# Design review: a minibinder for the PhoH2 PINc domain

The binder covers an exposed strand edge on the PINc domain of Mycolicibacterium smegmatis PhoH2, along with the largely hydrophobic patches on either side and a rim of charged residues. The 63-residue starting design pairs a strand with that edge and rests a helix on each patch.

Target sequence: RTYVLDTSVLLSDPWACTRFAEHEVVVPLVVISELEAKRHHHELGWFARQALRMFDDMRLEHGRLDQPVPVGTQGGTLHVELNHSDPSVLPAGFRNDSNDARILTVAANLAAEGKHVTLVSKDIPLRV

Starting binder: QSFKLRVVFMKSNNYEELIKKVESQPEPEGGVEVVPFDIDEDEEISSSMYKLARQLAEALANQ

Backbone model:
């Protein structure tokens, strides 16, 4: 199965990518951009920096993250998805450039290819 | 519509339980299925992703 992680998952558990057993984990590129935007956030900054450090370490070890790399101990994989951004998969009213719409677009395009896709999101505290 | 997507909202980090639930459920018949996983019935999910996913699910059901 394929699990697409939104930013809130990594902001609450920076190492979430290693916890999906033998399944494929996909992190859309826009999620990386959102983590960068939170790097100095007063509450979320530490979590954002840990997630970004983890991705940097994996990139250094494997050379690139736009292709699957092994994670965890159960045969799972991770990649950062640079493509699957065709907005026509969604109805016209949902083809906007919000980060959430971009994440949904990636998940929908992967599902349209026949993958069994679950997009995972976490309830983030209402503090702003 | 050409895809079947599950969108799950969770509070805990219990990914083993999430995976078990996803694997035990039938695939969505079509469109988008929004699933609050370990969120109490009286809790409000106010994230922008939740609102957008719900709107998308409704739009696709009406196609």
């Amino acid at each position: 199965r394929t699990y697409v992680l939104d930013t809130s998952v990594l902001l609450s558990d920076p190492w979430a990518c290693t916890r999906f057993a033998e399944h494929e984990v996909v992190v859309p590129l826009v999620v990386i951009s959102e983590l960068e935007a939170k790097r100095h956030h007063h509450e979320l900054g530490w979590f954002a920096r840990q997630a970004l450090r983890m991705f940097d370490d994996m990139r250094l070890e494997h050379g690139r993250l736009d292709q699957p790399v092994p994670v965890g101990t159960q045969g799972g994989t991770l990649h950062v998805e640079l493509n699957h951004s065709d907005p026509s998969v969604l109805p016209a009213g949902f083809r906007n450039d919000s980060n959430d719409a971009r994440i949904l677009t990636v998940a929908a395009n992967l599902a349209a290819e026949g993958k069994h896709v679950t997009l995972v999101s976490k309830d983030i505290p209402l503090r702003v | 519509q050409s895809f079947k997507l599950r969108v799950v909202f969770m509070k805990s980090n219990n990914y083993e339980e999430l995976i078990k639930k996803v694997e035990s459920q039938p695939e969505p018949e079509g469109g988008v299925e929004v699933v609050p996983f370990d969120i109490d019935e009286d809790e409000e999910i106010s994230s922008s992703m939740y609102k957008l996913a719900r709107q998308l699910a409704e739009a696709l059901a009406n196609q």

All structures and effects on binding here are a model's estimates, presumably reasonable but never measured. Each mutant is built on and compared with the parent, the best design so far. Target residues are labelled as such; all others belong to the binder.

## The charged rim and the helices

For the E23D and I39Y mutant, predicted affinity rises relative to the starting design. In the first helix, E23 hydrogen-bonds to target H23 but lies near the like charge of target E22; the shorter D23 forms a salt bridge with target R1 instead. Loop residue Y39 only grazes target D123, which also gains contacts with I45 and S46. Reduced repulsion or better loop seating may help, and both mutations carry forward.

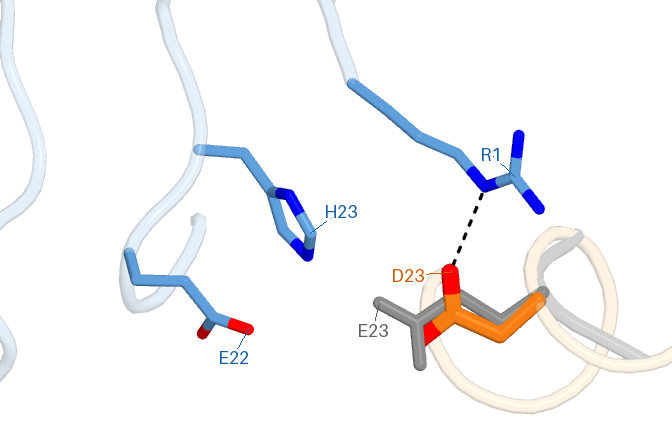
E23D beside target R1, E22 and H23, with the old side chain gray, the new one orange and target residues blue. The close-ups each come from a single predicted structure, whose polar contacts are dashed; the text counts only contacts that most of the models share.

After S46D, Q55R and A59F, the modelled interface is plausibly a little more stable. In the second helix, F59 reaches target P91 as well as target F94, which R55 still contacts. D46 keeps a backbone hydrogen bond to target D123 but loses serine's side-chain bond. The added ring may contribute, though its effect is not isolated. This mutant becomes the parent.

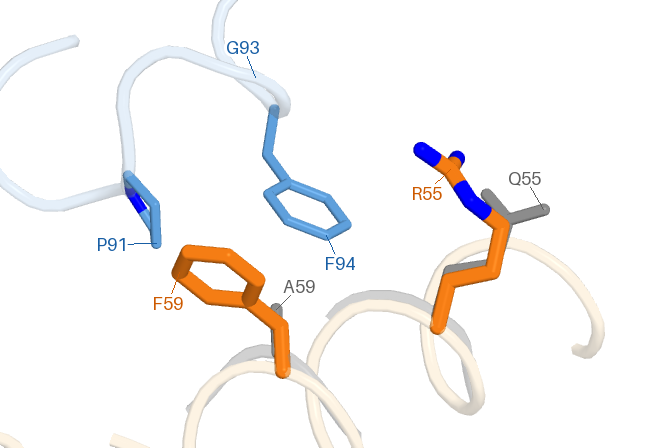
A59F and Q55R with target P91, G93 and F94.

With S12W, V22W and M49V, predicted affinity is compromised. M49 reaches from the second helix to target I103, L104 and L119, all of which the shorter valine misses. W22 trades packing against target R1 and Y3 for a backbone hydrogen bond, while W12 retains the backbone bond to target K122. Lost hydrophobic contact is a likely cause, and the parent stays.

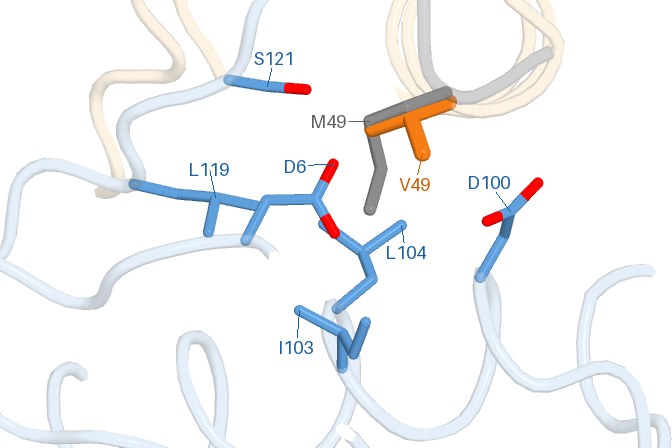
M49V with target D100, I103, L104 and L119.

## The strand and surrounding contacts

For M10Q, I45G and D46V, predicted affinity falls sharply. Q10 preserves strand pairing with target S121 but gives up methionine's packing against target V120 and K122. V46 loses the backbone bond to target D123, and glycine may loosen that loop. Any of these could contribute, and none is kept.

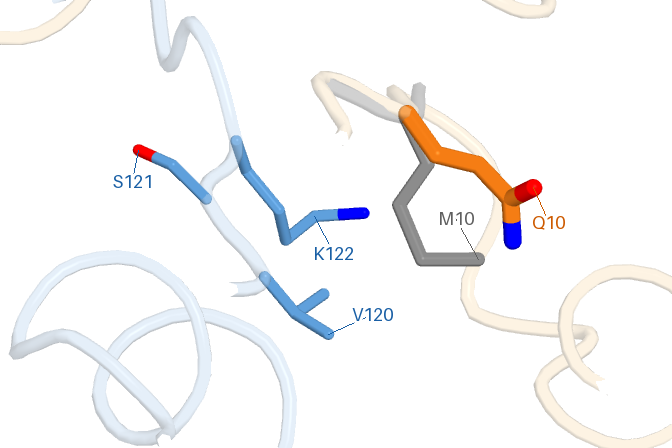
M10Q with target V120, S121 and K122.

After S12D, E27D and S48G, the modelled interface is plausibly as stable as before. D12 and G48 give up hydrogen bonds to target K122 and D100, respectively. D27 keeps the salt bridge to target R1 and hydrogen-bonds to target H116. The lost bonds may be dispensable or offset; the parent is unchanged.

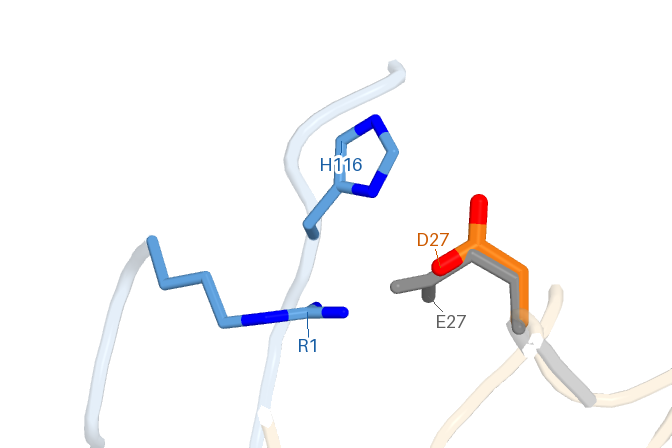
E27D with target R1 and H116.

## The binder's two ends

With Q1W, S2M and F59Y, predicted affinity is severely compromised. W1 loses a marginal contact with target V89, M2 still just brushes target A112, and Y59 lies against target P91 and F94 as before. Elsewhere, Y15 and V22 lose packing against target A16 and Y3. These modest changes do not explain so large a drop. The mutant is set aside.

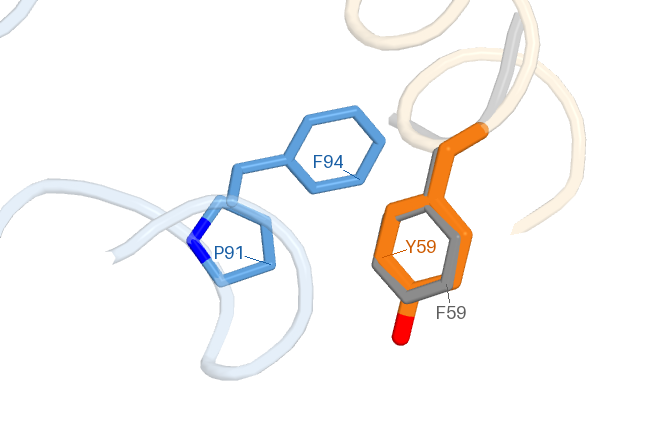
F59Y with target P91 and F94.

For S12D, R55K and F59A, predicted affinity stays level. K55 and A59 both touch target F94, but alanine no longer reaches target P91, and D12 loses the bond to target K122. The ring at position 59 therefore seems optional, at least in this combination. The parent stands.

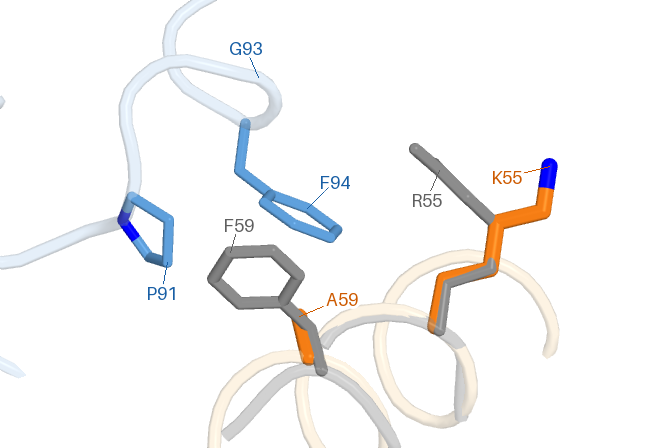
F59A and R55K with target P91, G93 and F94.

## The loops and hydrophobic patches

After E27D, Y39I and D46N, the interface is expected to be about as stable as the parent's. D27 maintains the salt bridge with target R1, and I39 loses only a glancing contact. N46 keeps the backbone bond to target D123, an interaction that needs no side-chain charge. Nothing carries forward.

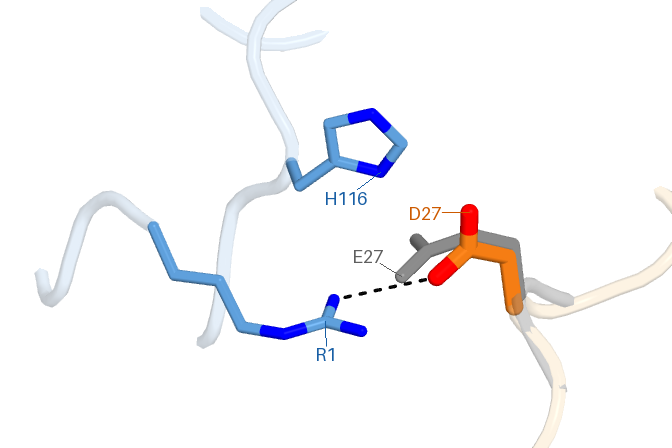
E27D beside target R1 and H116.

With F3Y and E27D, predicted affinity is essentially unaltered. Near the binder's N-terminus, F3 sits among target V89, L90, A108, A111 and A112. Tyrosine retains most of this packing and bonds to the backbone of target V89, but loses target L90. This time D27 lacks the salt bridge. Gains and losses may balance, and the parent remains.

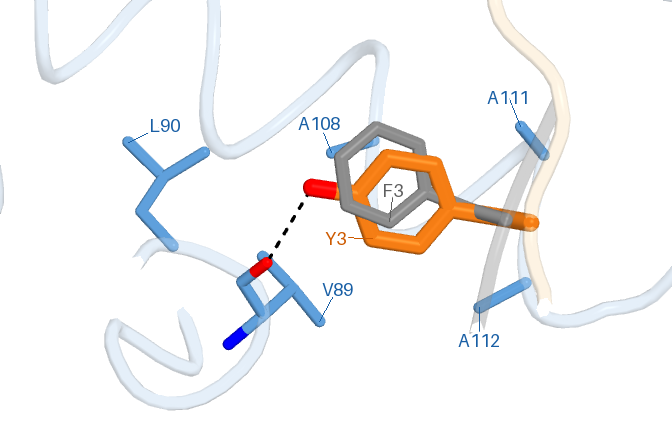
F3Y with target V89, L90, A108, A111 and A112.

For D46L and R55Q, computed affinity holds level. Leucine also makes the backbone bond to target D123, and Q55 rests against target F94 as arginine does. Neither charge appears necessary, and neither mutation is adopted.

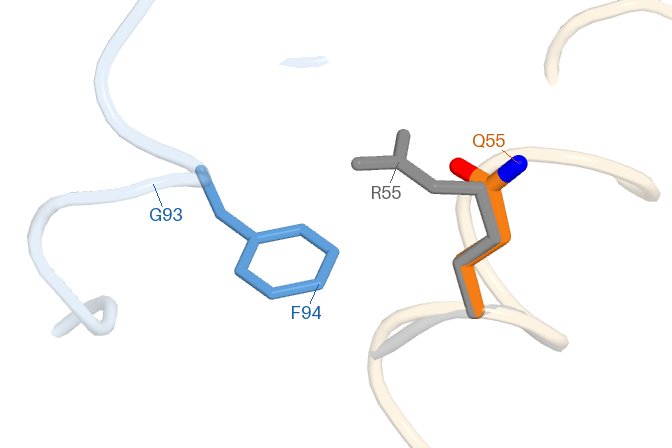
R55Q with target G93 and F94.

After F3W and M10E, the modelled interface is plausibly as stable as before. W3 covers the same hydrophobic patch and adds a bond to the backbone of target V89. E10 loses methionine's packing but forms a salt bridge with target K122. That charge pair, unavailable to glutamine, may compensate, as may the larger ring. The parent is retained.

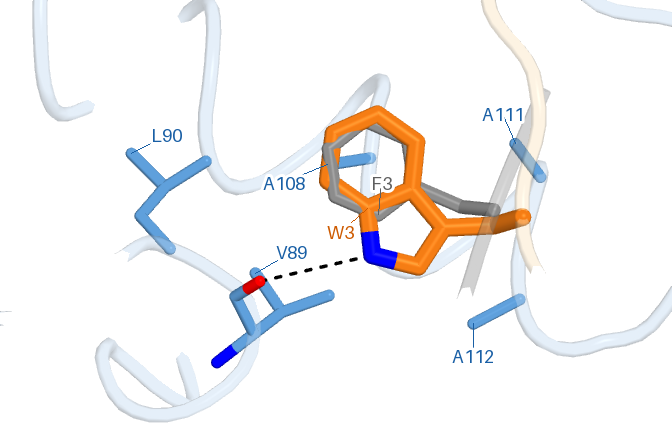
F3W with target V89, L90, A108, A111 and A112.

## The first helix and the periphery

With V22D and D46Y, predicted affinity is about the same. Unlike tryptophan, the compact D22 stays packed against target R1 and Y3. It adds hydrogen bonds to target Y3 and T118 and a salt bridge to target R1, but D23 loses its own bridge, suggesting an exchange with little net gain. Y46 preserves the backbone bond to target D123. The parent stays.

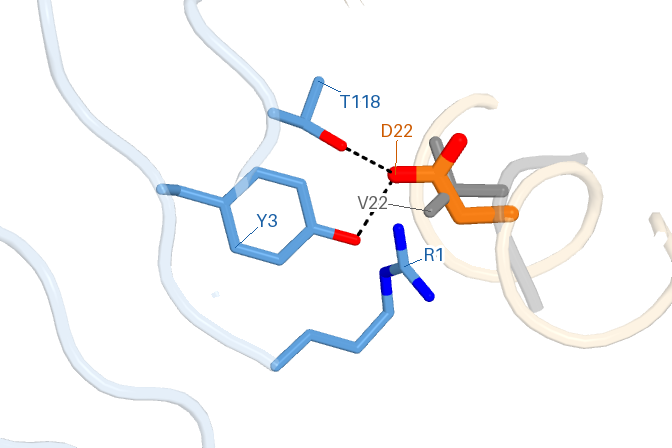
V22D with target R1, Y3 and T118.

For Y15L, I19M and D23K, expected affinity stays level. L15 still covers target A16, R19 and F20, without tyrosine's bond to target D13. M19 keeps target F20 and exchanges target H23 for target Y3 and A21. K23 loses the salt bridge, while N13 gains hydrogen bonds. Preserved hydrophobic cover may cushion the polar losses. These mutations are not kept.

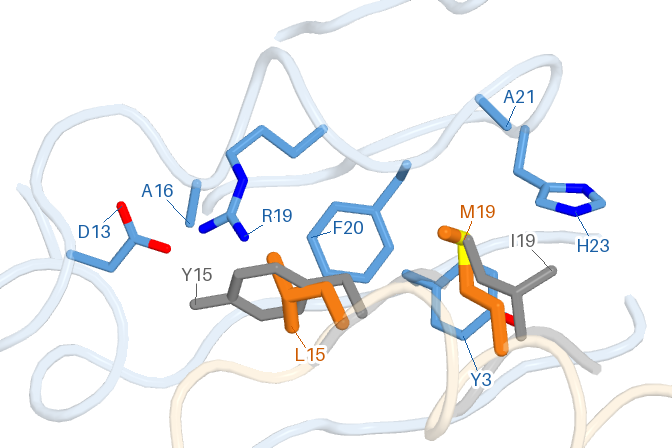
Y15L and I19M with target Y3, D13, A16, R19, F20, A21 and H23.

After S2H and K21F, the modelled interface is plausibly slightly more stable. H2 only skims target A112, as serine does, and position 21 in the first helix has no consistent target contact before or after. The contacts leave the gain unexplained. Both mutations enter the parent.

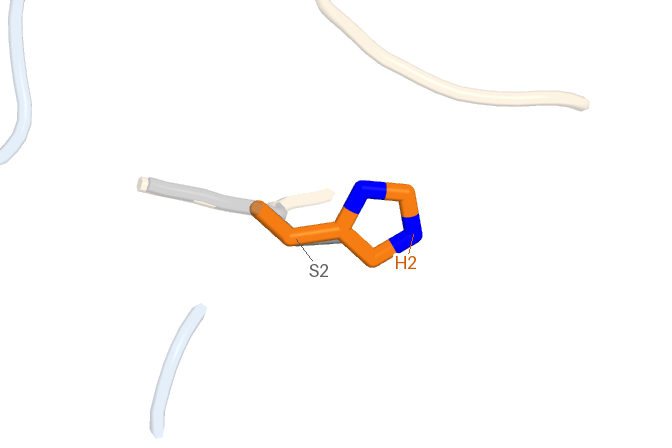
S2H, with no target residue near enough to draw.

With Q25E, E41P and D42G, predicted affinity is effectively unaltered. None of these loop positions holds a lasting contact with the target in either form, which probably explains their tolerance. Q1 gains a backbone bond to target V89, but the parent stands.

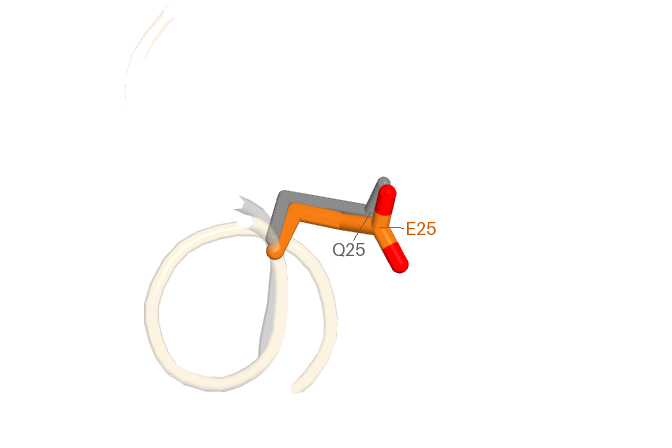
Q25E, with no target residue near enough to draw.

For N13Q and I19M, predicted affinity remains level. Q13 gives up the bond to target K122, bonding instead to the backbone of target S12 and touching target D13. M19 adds target Y3 and A21 to its contacts, while F3, Y15 and V22 each lose some packing. Contact seems merely redistributed, and the parent is kept.

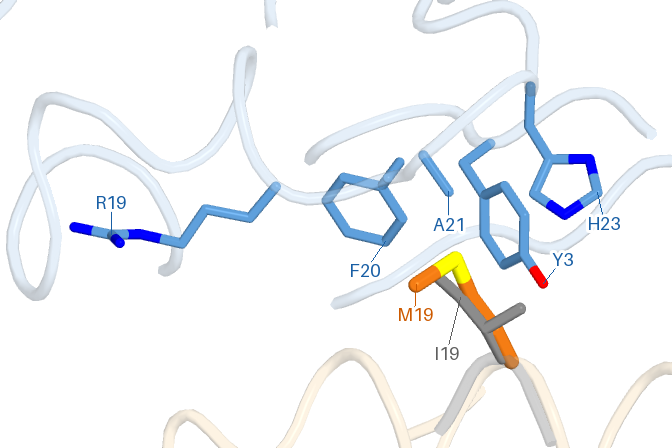
I19M with target Y3, R19, F20, A21 and H23.

## The whole interface

The best design carries S2H, K21F, E23D, I39Y, S46D, Q55R and A59F. It is predicted to bind far better than the starting design, and its interface is modelled with confidence.

Final binder: QHFKLRVVFMKSNNYEELIKFVDSQPEPEGGVEVVPFDYDEDEEIDSSMYKLARRLAEFLANQ

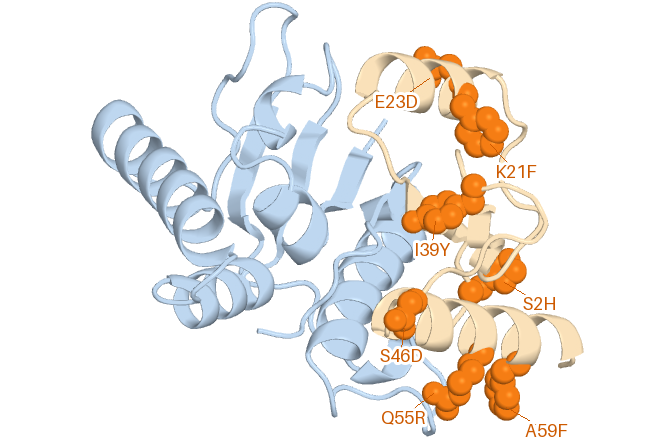
The final complex, with the target pale blue, the binder pale orange and side chains that differ from the start as orange spheres.

The predictions favor a binder strand whose positions 6, 8 and 10 pair with the backbone of target V117, L119 and S121, flanked by hydrophobic side chains. Position 3 accepts phenylalanine, tyrosine or tryptophan. Nonpolar bulk at 15 and 19 covers target F20, M49 reaches target I103, L104 and L119, and L52, L56 and F59 together cover target P91 and F94. At the rim, the favored design places acids near target R1, though individual salt bridges appear expendable. Position 46 tolerates varied side chains wherever its backbone bond to target D123 survives.

The cautions are inferred from combined mutations. The predictions argue against shortening M49, placing a bulky ring at 22, combining Q1W, S2M and F59Y, or pairing a neutral polar residue at 10 with glycine and valine in the loop facing target D123.